A nanobody against a DUF86 domain-containing protein

The starting design was a 120-residue nanobody (VHH), set against helices and an adjoining loop of a DUF86 domain-containing protein from Chloroflexota. Every structure and outcome here reflects a computed view of the interface, not a laboratory measurement.

Target sequence: MSKKSPADYLRDLLQELDDIATFTSEGKPGFFTDAKTRKAVIRSYEVIGEIAKRLPDNLRNANPQVDWRKLIGFRDFLAHHYEEVILEFIWDAVDDLPALRATITKMLDDLVVGE

Starting design: QLQLVESGGGLVQAGGSLRLSCTASGRALIMGWFRQGPGKEREFVARISYLGLIMYYADSVKGRFTISRDNAKNTLYLQMNSLKSEDTAVYYCAASQLRDAEYEEDYASWGKGTRVTVSS

Co-folded model of the target and the binder:
């Protein structure tokens, strides 16, 4: 299989962000009571980190508003820095995602227009 | 509305450094710094998301200023290095409960400001 382009990785990243938005659409109480939804959100954070790691260095360096180190290891950051209740901190991370989505959308638009 | 109290302002020579702090009375999603120089409109300096995954800086301060926050203390910081006379301003802490706060009007809570004077 051929390697994915940077644009393909950005599209995959946007898909994961959209999935998280869907999984969390019923709010915090629903999130805290549904273990299947929580596992899905955690997996999406892991996939986002893997995608971010595969992005070209120049693309990440052009977007320093994102803490790429934190994003690449985001699942581990949440798990290791918030040892008491991982669920609360996984939910808190949702609050950062709209700004991330806006940035990734801009990055993708810039690549497509530049082609 | 949150109560926001800035501190850390003062007089510093050009090329020097200062660290501003802002203590909030509670949790805010987006926190940021604005400033108003003499005879100028208030302008954006920097903002940071709740967990610090996304940070934005005005072009005029990129590479010199670093925004950070400590959510356990409800405190926002601005490390200002390589200060220039153009950085002389009253610096305001601002907070928003919106998940994205691009514009000044998105911030519902404001501090009274702390004065920074950069001398040549």
């Amino acid at each position: 299989m051929s390697k994915k382009s940077p644009a393909d990785y950005l599209r995959d990243l946007l898909q994961e962000l959209d999935d998280i938005a869907t999984f969390t659409s019923e709010g915090k109480p629903g999130f805290f009571t549904d273990a299947k939804t929580r596992k899905a959100v955690i997996r999406s954070y892991e996939v986002i980190g893997e995608i971010a790691k595969r992005l070209p260095d120049n693309l990440r360096n052009a977007n320093p508003q994102v803490d790429w180190r934190k994003l690449i290891g985001f699942r581990d950051f949440l798990a290791h820095h918030y040892e008491e209740v991982i669920l609360e901190f996984i939910w808190d991370a949702v609050d950062d995602l709209p700004a991330l989505r806006a940035t990734i959308t801009k990055m993708l638009d810039d690549l497509v227009v530049g082609e | 509305q949150l109560q926001l109290v800035e501190s850390g302002g003062g007089l510093v020579q050009a090329g020097g450094s200062l660290r501003l702090s802002c203590t909030a009375s509670g949790r805010a999603l987006i926190m940021g710094w604005f400033r108003q120089g003499p005879g100028k409109e208030r302008e954006f300096v920097a903002r940071i998301s709740y967990l610090g995954l996304i940070m934005y800086y005005a072009d005029s301060v990129k590479g010199r200023f670093t925004i950070s926050r400590d959510n356990a203390k409800n405190t926002l910081y601005l490390q200002m290095n390589s200060l220039k006379s153009e950085d002389t301003a009253v610096y305001y802490c601002a907070a928003s409960q919106l998940r994205d706060a691009e514009y000044e009007e998105d911030y519902a809570s404001w501090g009274k400001g702390t004065r920074v004077t950069v001398s040549s």

Residues are numbered sequentially along each chain, not by an antibody scheme. Most contacts came from binder residues 49 to 56. S49 hydrogen-bonded to target D96, as did the backbone of Y50, L51, G52 and L53. Binder L53 lay against target K70 and L71, and binder I54 against target V66, A99 and L100, while the backbones of L53 and M55 paired with the target loop at D67 and Q65. Outside this stretch, binder R27, L29 and R99 all met target D95. Each mutant was made from, and compared with, the best design up to that point, called the working design.

In comparison to the starting design, the binder carrying S49H showed a large loss of predicted affinity. Serine had rested against target D96 and hydrogen-bonded to it. With histidine, the binder could not be placed reliably, so there were no new contacts to read. A ring probably needed more room than this position offered.

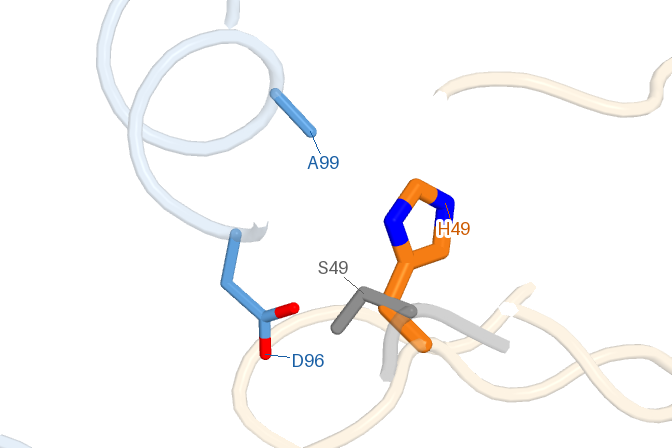
S49H with target D96 and A99, showing the old side chain in gray, the new one in orange and target residues in blue. Throughout, dashed lines are the polar contacts of just the one model drawn; the description keeps to bonds found in a majority of the models.

Swapping in R99G left the nanobody a stronger predicted binder. Arginine had touched target D95 and P98 and formed a salt bridge with D95. Glycine gave these up and made a backbone-to-backbone hydrogen bond with target A99. Removing the side chain may have let the binder's loop approach more closely, which could be worth more than an exposed ion pair. This mutant became the working design.

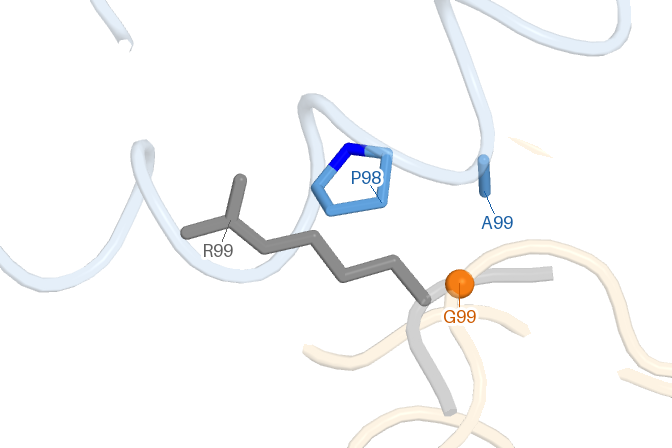
R99G with target P98 and A99, the old binder laid onto the new pose.

With L51K swapped in, the nanobody was predicted to bind about as well as the working design. Leucine had contacted target F89, D92, A93 and D96. Lysine kept D92 and D96, along with the backbone hydrogen bonds to target K70 and D96, although binder Y50 lost touch with D92. A positive charge near two aspartates may have offset the lost packing. Leucine was retained.

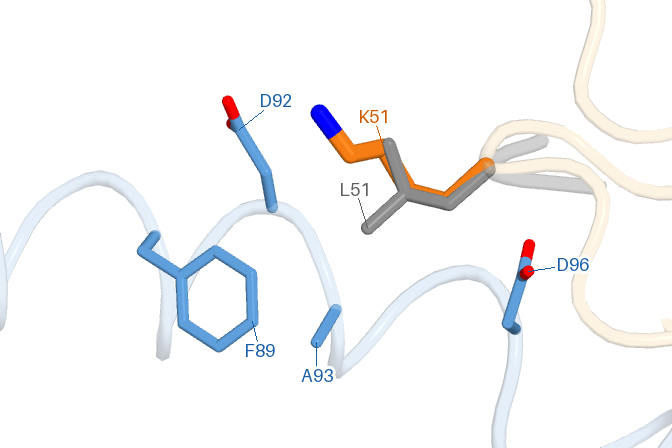
L51K with target F89, D92, A93 and D96.

In the G52R mutant, the binder's modelled hold on the target was weaker. The backbone hydrogen bond to target D96 survived, but arginine brought its positive charge close to target K70. Repulsion may have contributed, as may the loss of glycine's small size and backbone freedom. A new salt bridge between binder E102 and target K106 did not make up the difference.

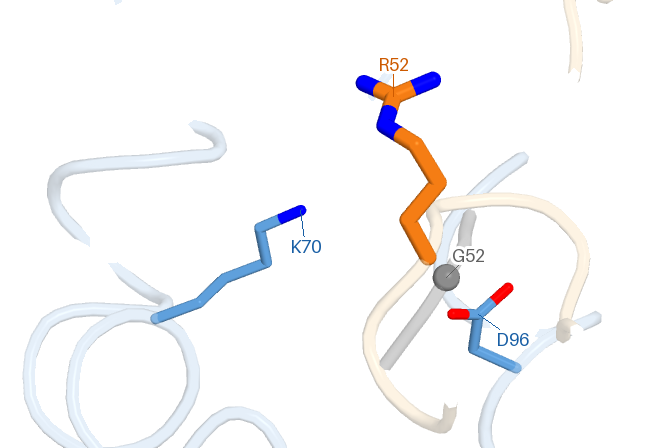
G52R with target K70 and D96.

Compared with the working design, the binder carrying Y50K showed essentially no change in predicted affinity. Like tyrosine, lysine lay against target D92 and D95 and kept the backbone hydrogen bond to D96. It also formed salt bridges with D92 and D95. Charged groups must shed water to pair up, which may be why the added bridges brought no net benefit. Tyrosine stayed.

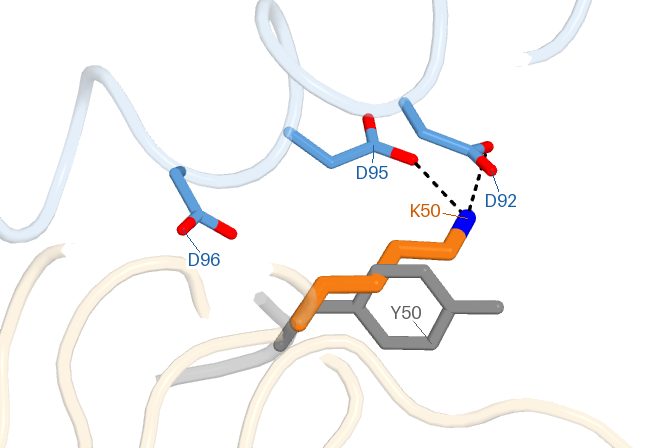
Y50K with target D92, D95 and D96.

Swapping in R27L made for a weaker predicted binder. In the working design, arginine formed a salt bridge with target D95, whereas leucine found no lasting contact with the target. A shorter, nonpolar side chain apparently had neither the reach nor the charge to engage this acidic patch.

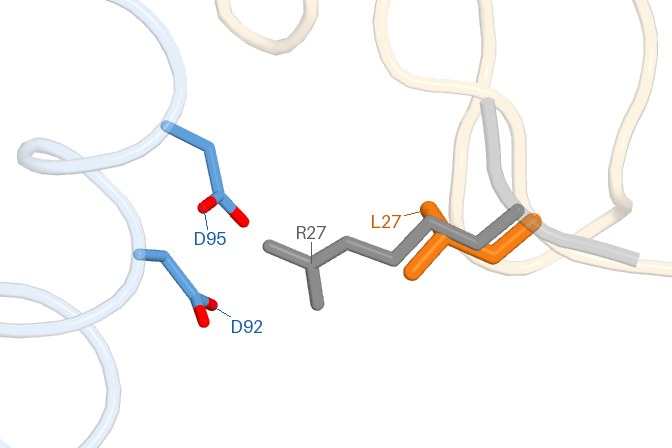
R27L with target D92 and D95.

With M55S in place, the nanobody ended up a stronger binder in the prediction. Methionine and serine made the same single contact, a backbone-to-backbone hydrogen bond with target Q65, so the contacts did not explain the gain. They did suggest that the long methionine side chain had been doing little at the interface. M55S joined R99G in the working design.

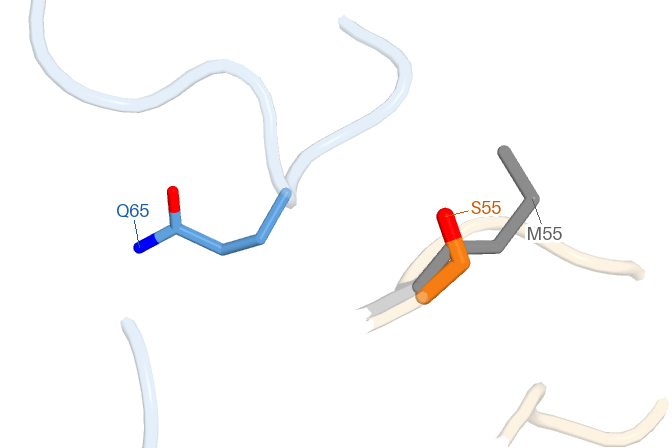
M55S with target Q65.

In the L53H mutant, the computed hold on the target was far weaker. Leucine had nestled against target K70, L71, F74 and D96 while its backbone bonded to D67 and D96. The histidine mutant gave no dependable binding arrangement. A flat, polar ring was probably a poor match for the greasy surface offered by the target's leucine, phenylalanine and lysine carbon chain.

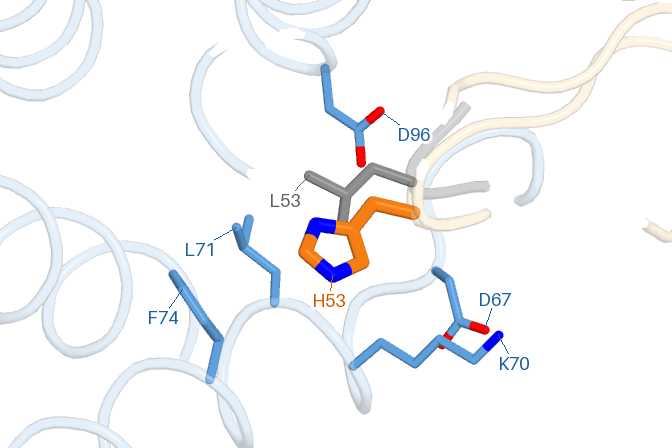
L53H with target D67, K70, L71, F74 and D96.

Relative to the working design, the binder carrying L51E showed a steep drop in predicted affinity. Leucine had sat against target D92, A93 and D96, and with glutamate the position of the whole binder became uncertain. Since lysine had been tolerated here, polarity alone was an unlikely cause. Repulsion between the new negative charge and the two aspartates was the more plausible one.

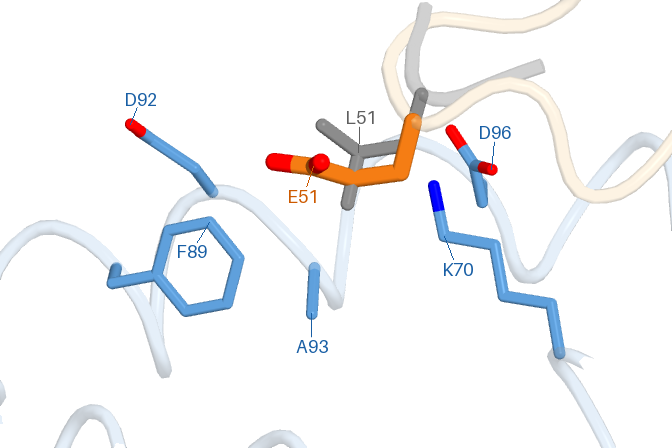
L51E with target K70, F89, D92, A93 and D96.

Swapping in L53Q left a much weaker predicted binder. Where leucine had fitted against target K70, L71 and F74, glutamine yielded no trustworthy model of the complex. Glutamine is flexible and close to leucine in size, yet it fared as badly as histidine. Together the two mutants pointed to a need for nonpolar character at this position.

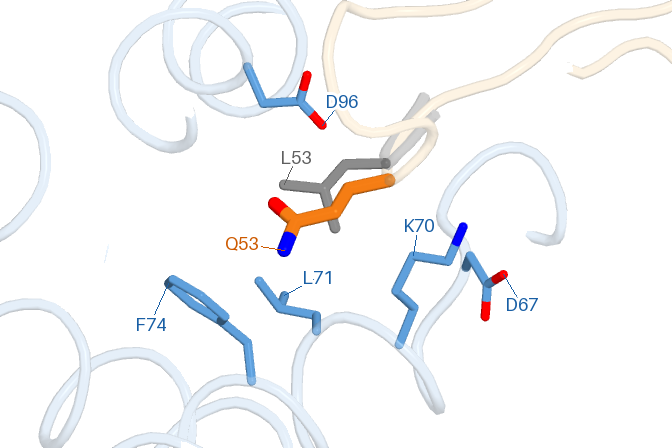
L53Q with target D67, K70, L71, F74 and D96.

With G52K swapped in, the nanobody ended up far weaker in modelled binding. Lysine preserved glycine's backbone hydrogen bond to target D96, but the neighbouring binder residue, L53, lost its contact with target F74. Both substitutions at position 52 were long and positive, so the effects of charge, bulk and backbone restriction could not be separated.

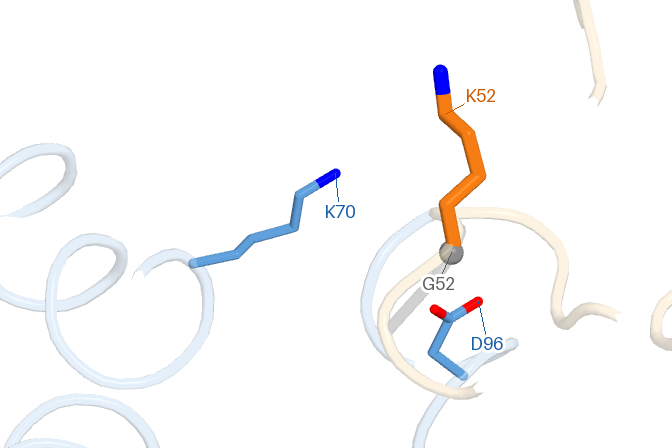
G52K with target K70 and D96.

In the L51R mutant, the binder's predicted hold was about unchanged. Arginine gave up leucine's contact with target A93 and added a salt bridge to target D92, while binder R27 lost its own bridge to that aspartate. Binder G52 lost its hydrogen bond to target D96, and binder L53 exchanged target F74 for D67 and L100. The gains and losses appeared to cancel, and the substitution was not carried forward.

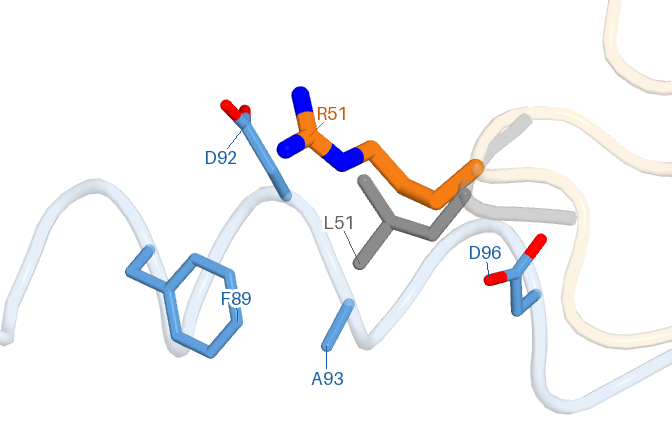
L51R with target F89, D92, A93 and D96.

Against the working design, the binder carrying S49Y showed a large loss of computed affinity. Tyrosine leaned on target D96 and A99 but lacked serine's hydrogen bond to D96. Its neighbours changed too: binder Y50 lost target D95, and binder L51 left target D92 and D96 for F74. The ring seemed to make its contacts at the expense of the surrounding fit.

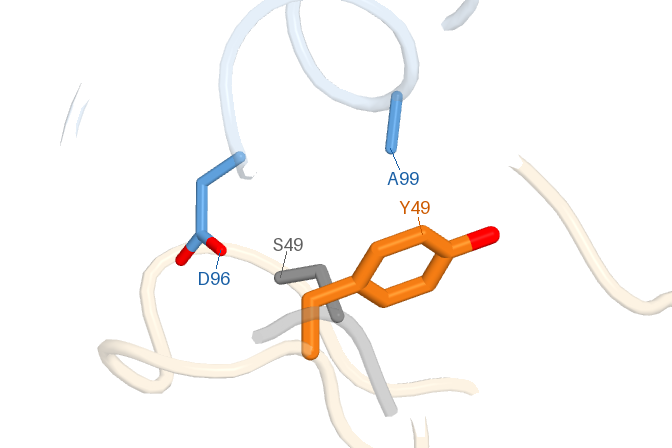
S49Y with target D96 and A99.

Swapping in I54Y left the nanobody a far weaker predicted binder. Isoleucine had touched both V66 in the target loop and A99, L100 and T103 on a target helix. With tyrosine, no convincing placement of the binder emerged. This largely nonpolar space probably suited a compact branched side chain and could not take a long ring tipped with a hydroxyl.

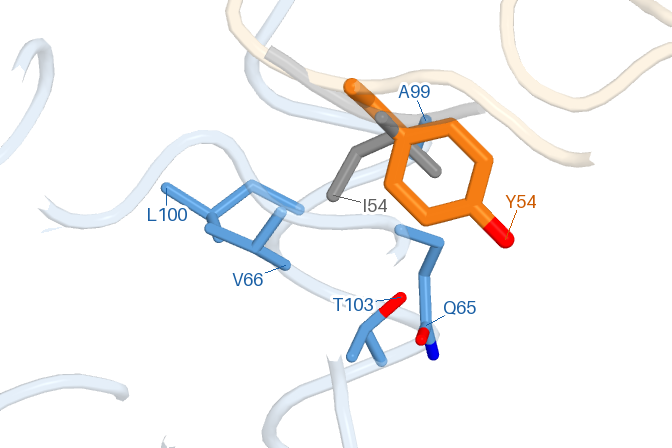
I54Y with target Q65, V66, A99, L100 and T103.

With S49R in place, the nanobody was expected to bind much more weakly. Serine had hydrogen-bonded to target D96, and although arginine can pair with aspartate, this mutant could not be positioned with any certainty. Histidine, tyrosine and arginine differ in chemistry but are all much larger than serine, which made crowding the simplest explanation for all three.

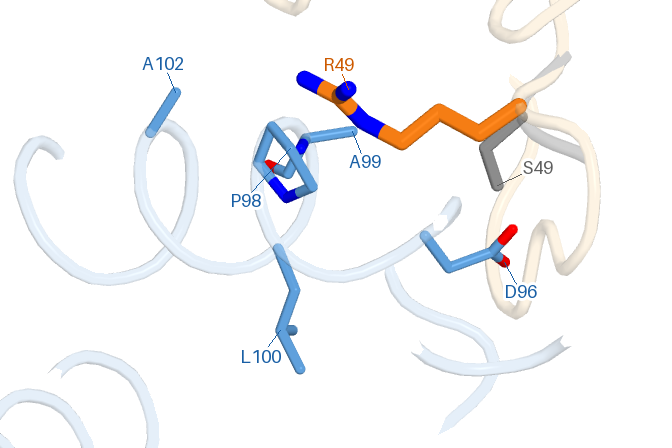
S49R with target D96, P98, A99, L100 and A102, the mutant laid onto the earlier design's pose.

In the S55Y mutant, the modelled hold on the target was weaker. Tyrosine kept the backbone pairing with target Q65 and added contact with target D67, while binder L51 lost contact with target D92. Serine had now outranked both methionine and tyrosine, suggesting that a small side chain suited this place beside the target loop.

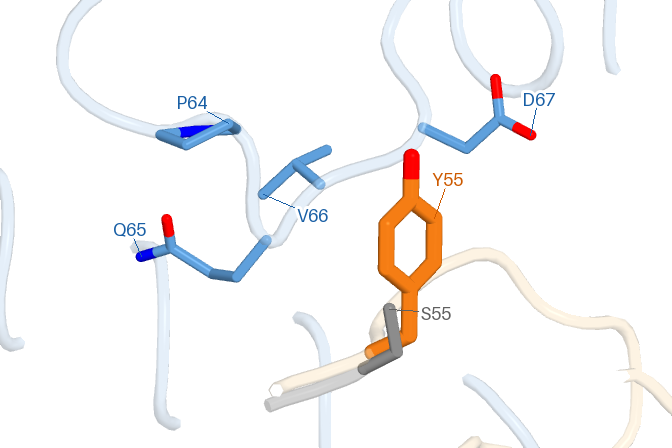
S55Y with target P64, Q65, V66 and D67.

In comparison to the working design, the binder carrying Y50R showed a loss of predicted affinity. Tyrosine had spanned target D92 and D95. Arginine kept the backbone bond to target D96 and formed a salt bridge with D95, but no longer touched D92. Elsewhere, binder L53 lost target F74 and binder D100 lost target A102. Lysine had reached both aspartates without penalty, so arginine's shape was a likelier problem than its charge.

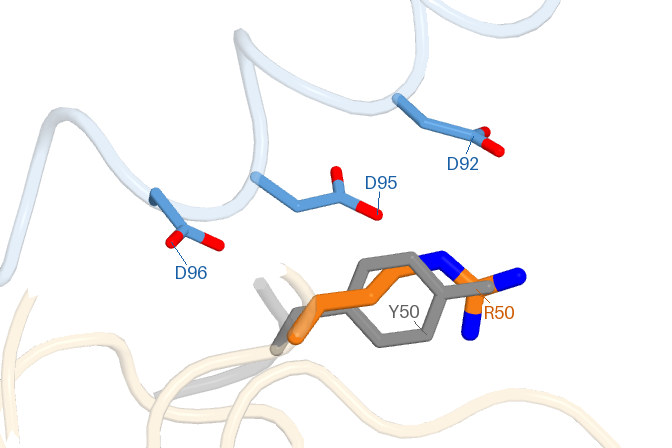
Y50R with target D92, D95 and D96.

Swapping in L29V gave a stronger predicted binder. Valine rested on target D95 just as leucine had. Binder S49 now lay against target D96 in addition to hydrogen-bonding with it, while binder D100 lost contact with target A102. The shorter side chain may have let the binder settle more snugly around D96, though these small changes left the cause uncertain. L29V was carried forward.

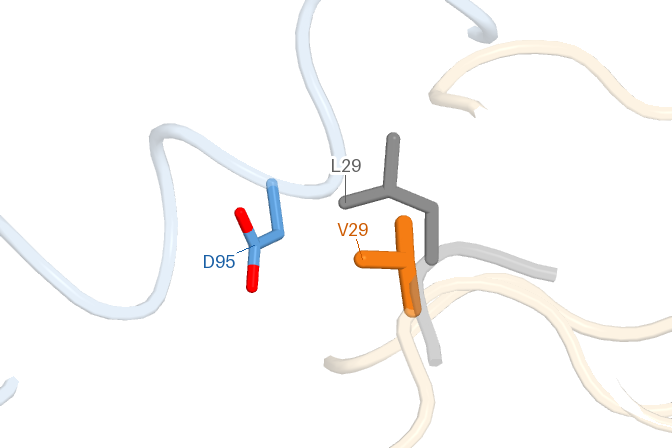
L29V with target D95.

The best design of the series combined L29V, M55S and R99G. It ranked far above the start in predicted binding, and its interface was modelled with confidence.

Final design: QLQLVESGGGLVQAGGSLRLSCTASGRAVIMGWFRQGPGKEREFVARISYLGLISYYADSVKGRFTISRDNAKNTLYLQMNSLKSEDTAVYYCAASQLGDAEYEEDYASWGKGTRVTVSS

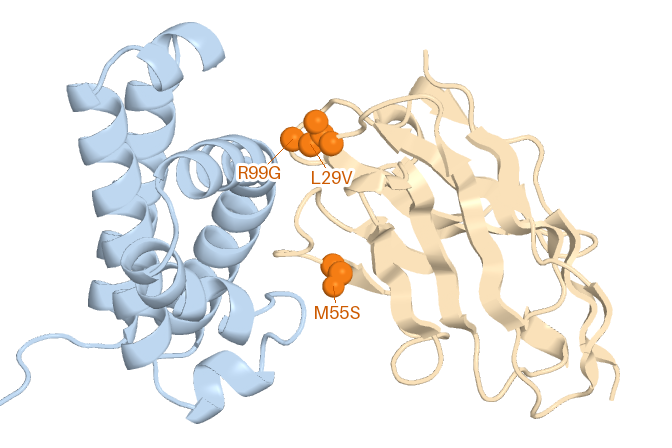
The whole final complex, with the target in pale blue, the binder in pale orange and the side chains that differ from the start as orange spheres.

For this target, the predictions favored an interface carried by binder residues 49 to 55, whose backbone hydrogen-bonded to target D96 and paired with the target loop at Q65 and D67. Around D96, they favored a small hydrogen-bonding serine at binder position 49 and glycine at 52. They favored aliphatic side chains at 53 and 54, with leucine against target L71 and F74 and isoleucine against target V66, A99 and L100. Facing the target's acidic D92 and D95, arginine was preferred to leucine at binder position 27, tyrosine or lysine served at 50, and leucine, lysine or arginine served at 51. Smaller residues did better at three further binder positions: valine at 29, serine at 55 and glycine at 99.

The predictions argued most strongly against bulk at 49, polar residues at 53, tyrosine at 54 and a negative charge at 51. They also disfavored long positive side chains at 52, arginine at 50 and tyrosine at 55. Although much of this target surface was acidic, no substitution that added a positive charge improved predicted binding, so a close backbone fit and well-matched nonpolar packing appeared to matter more than extra salt bridges.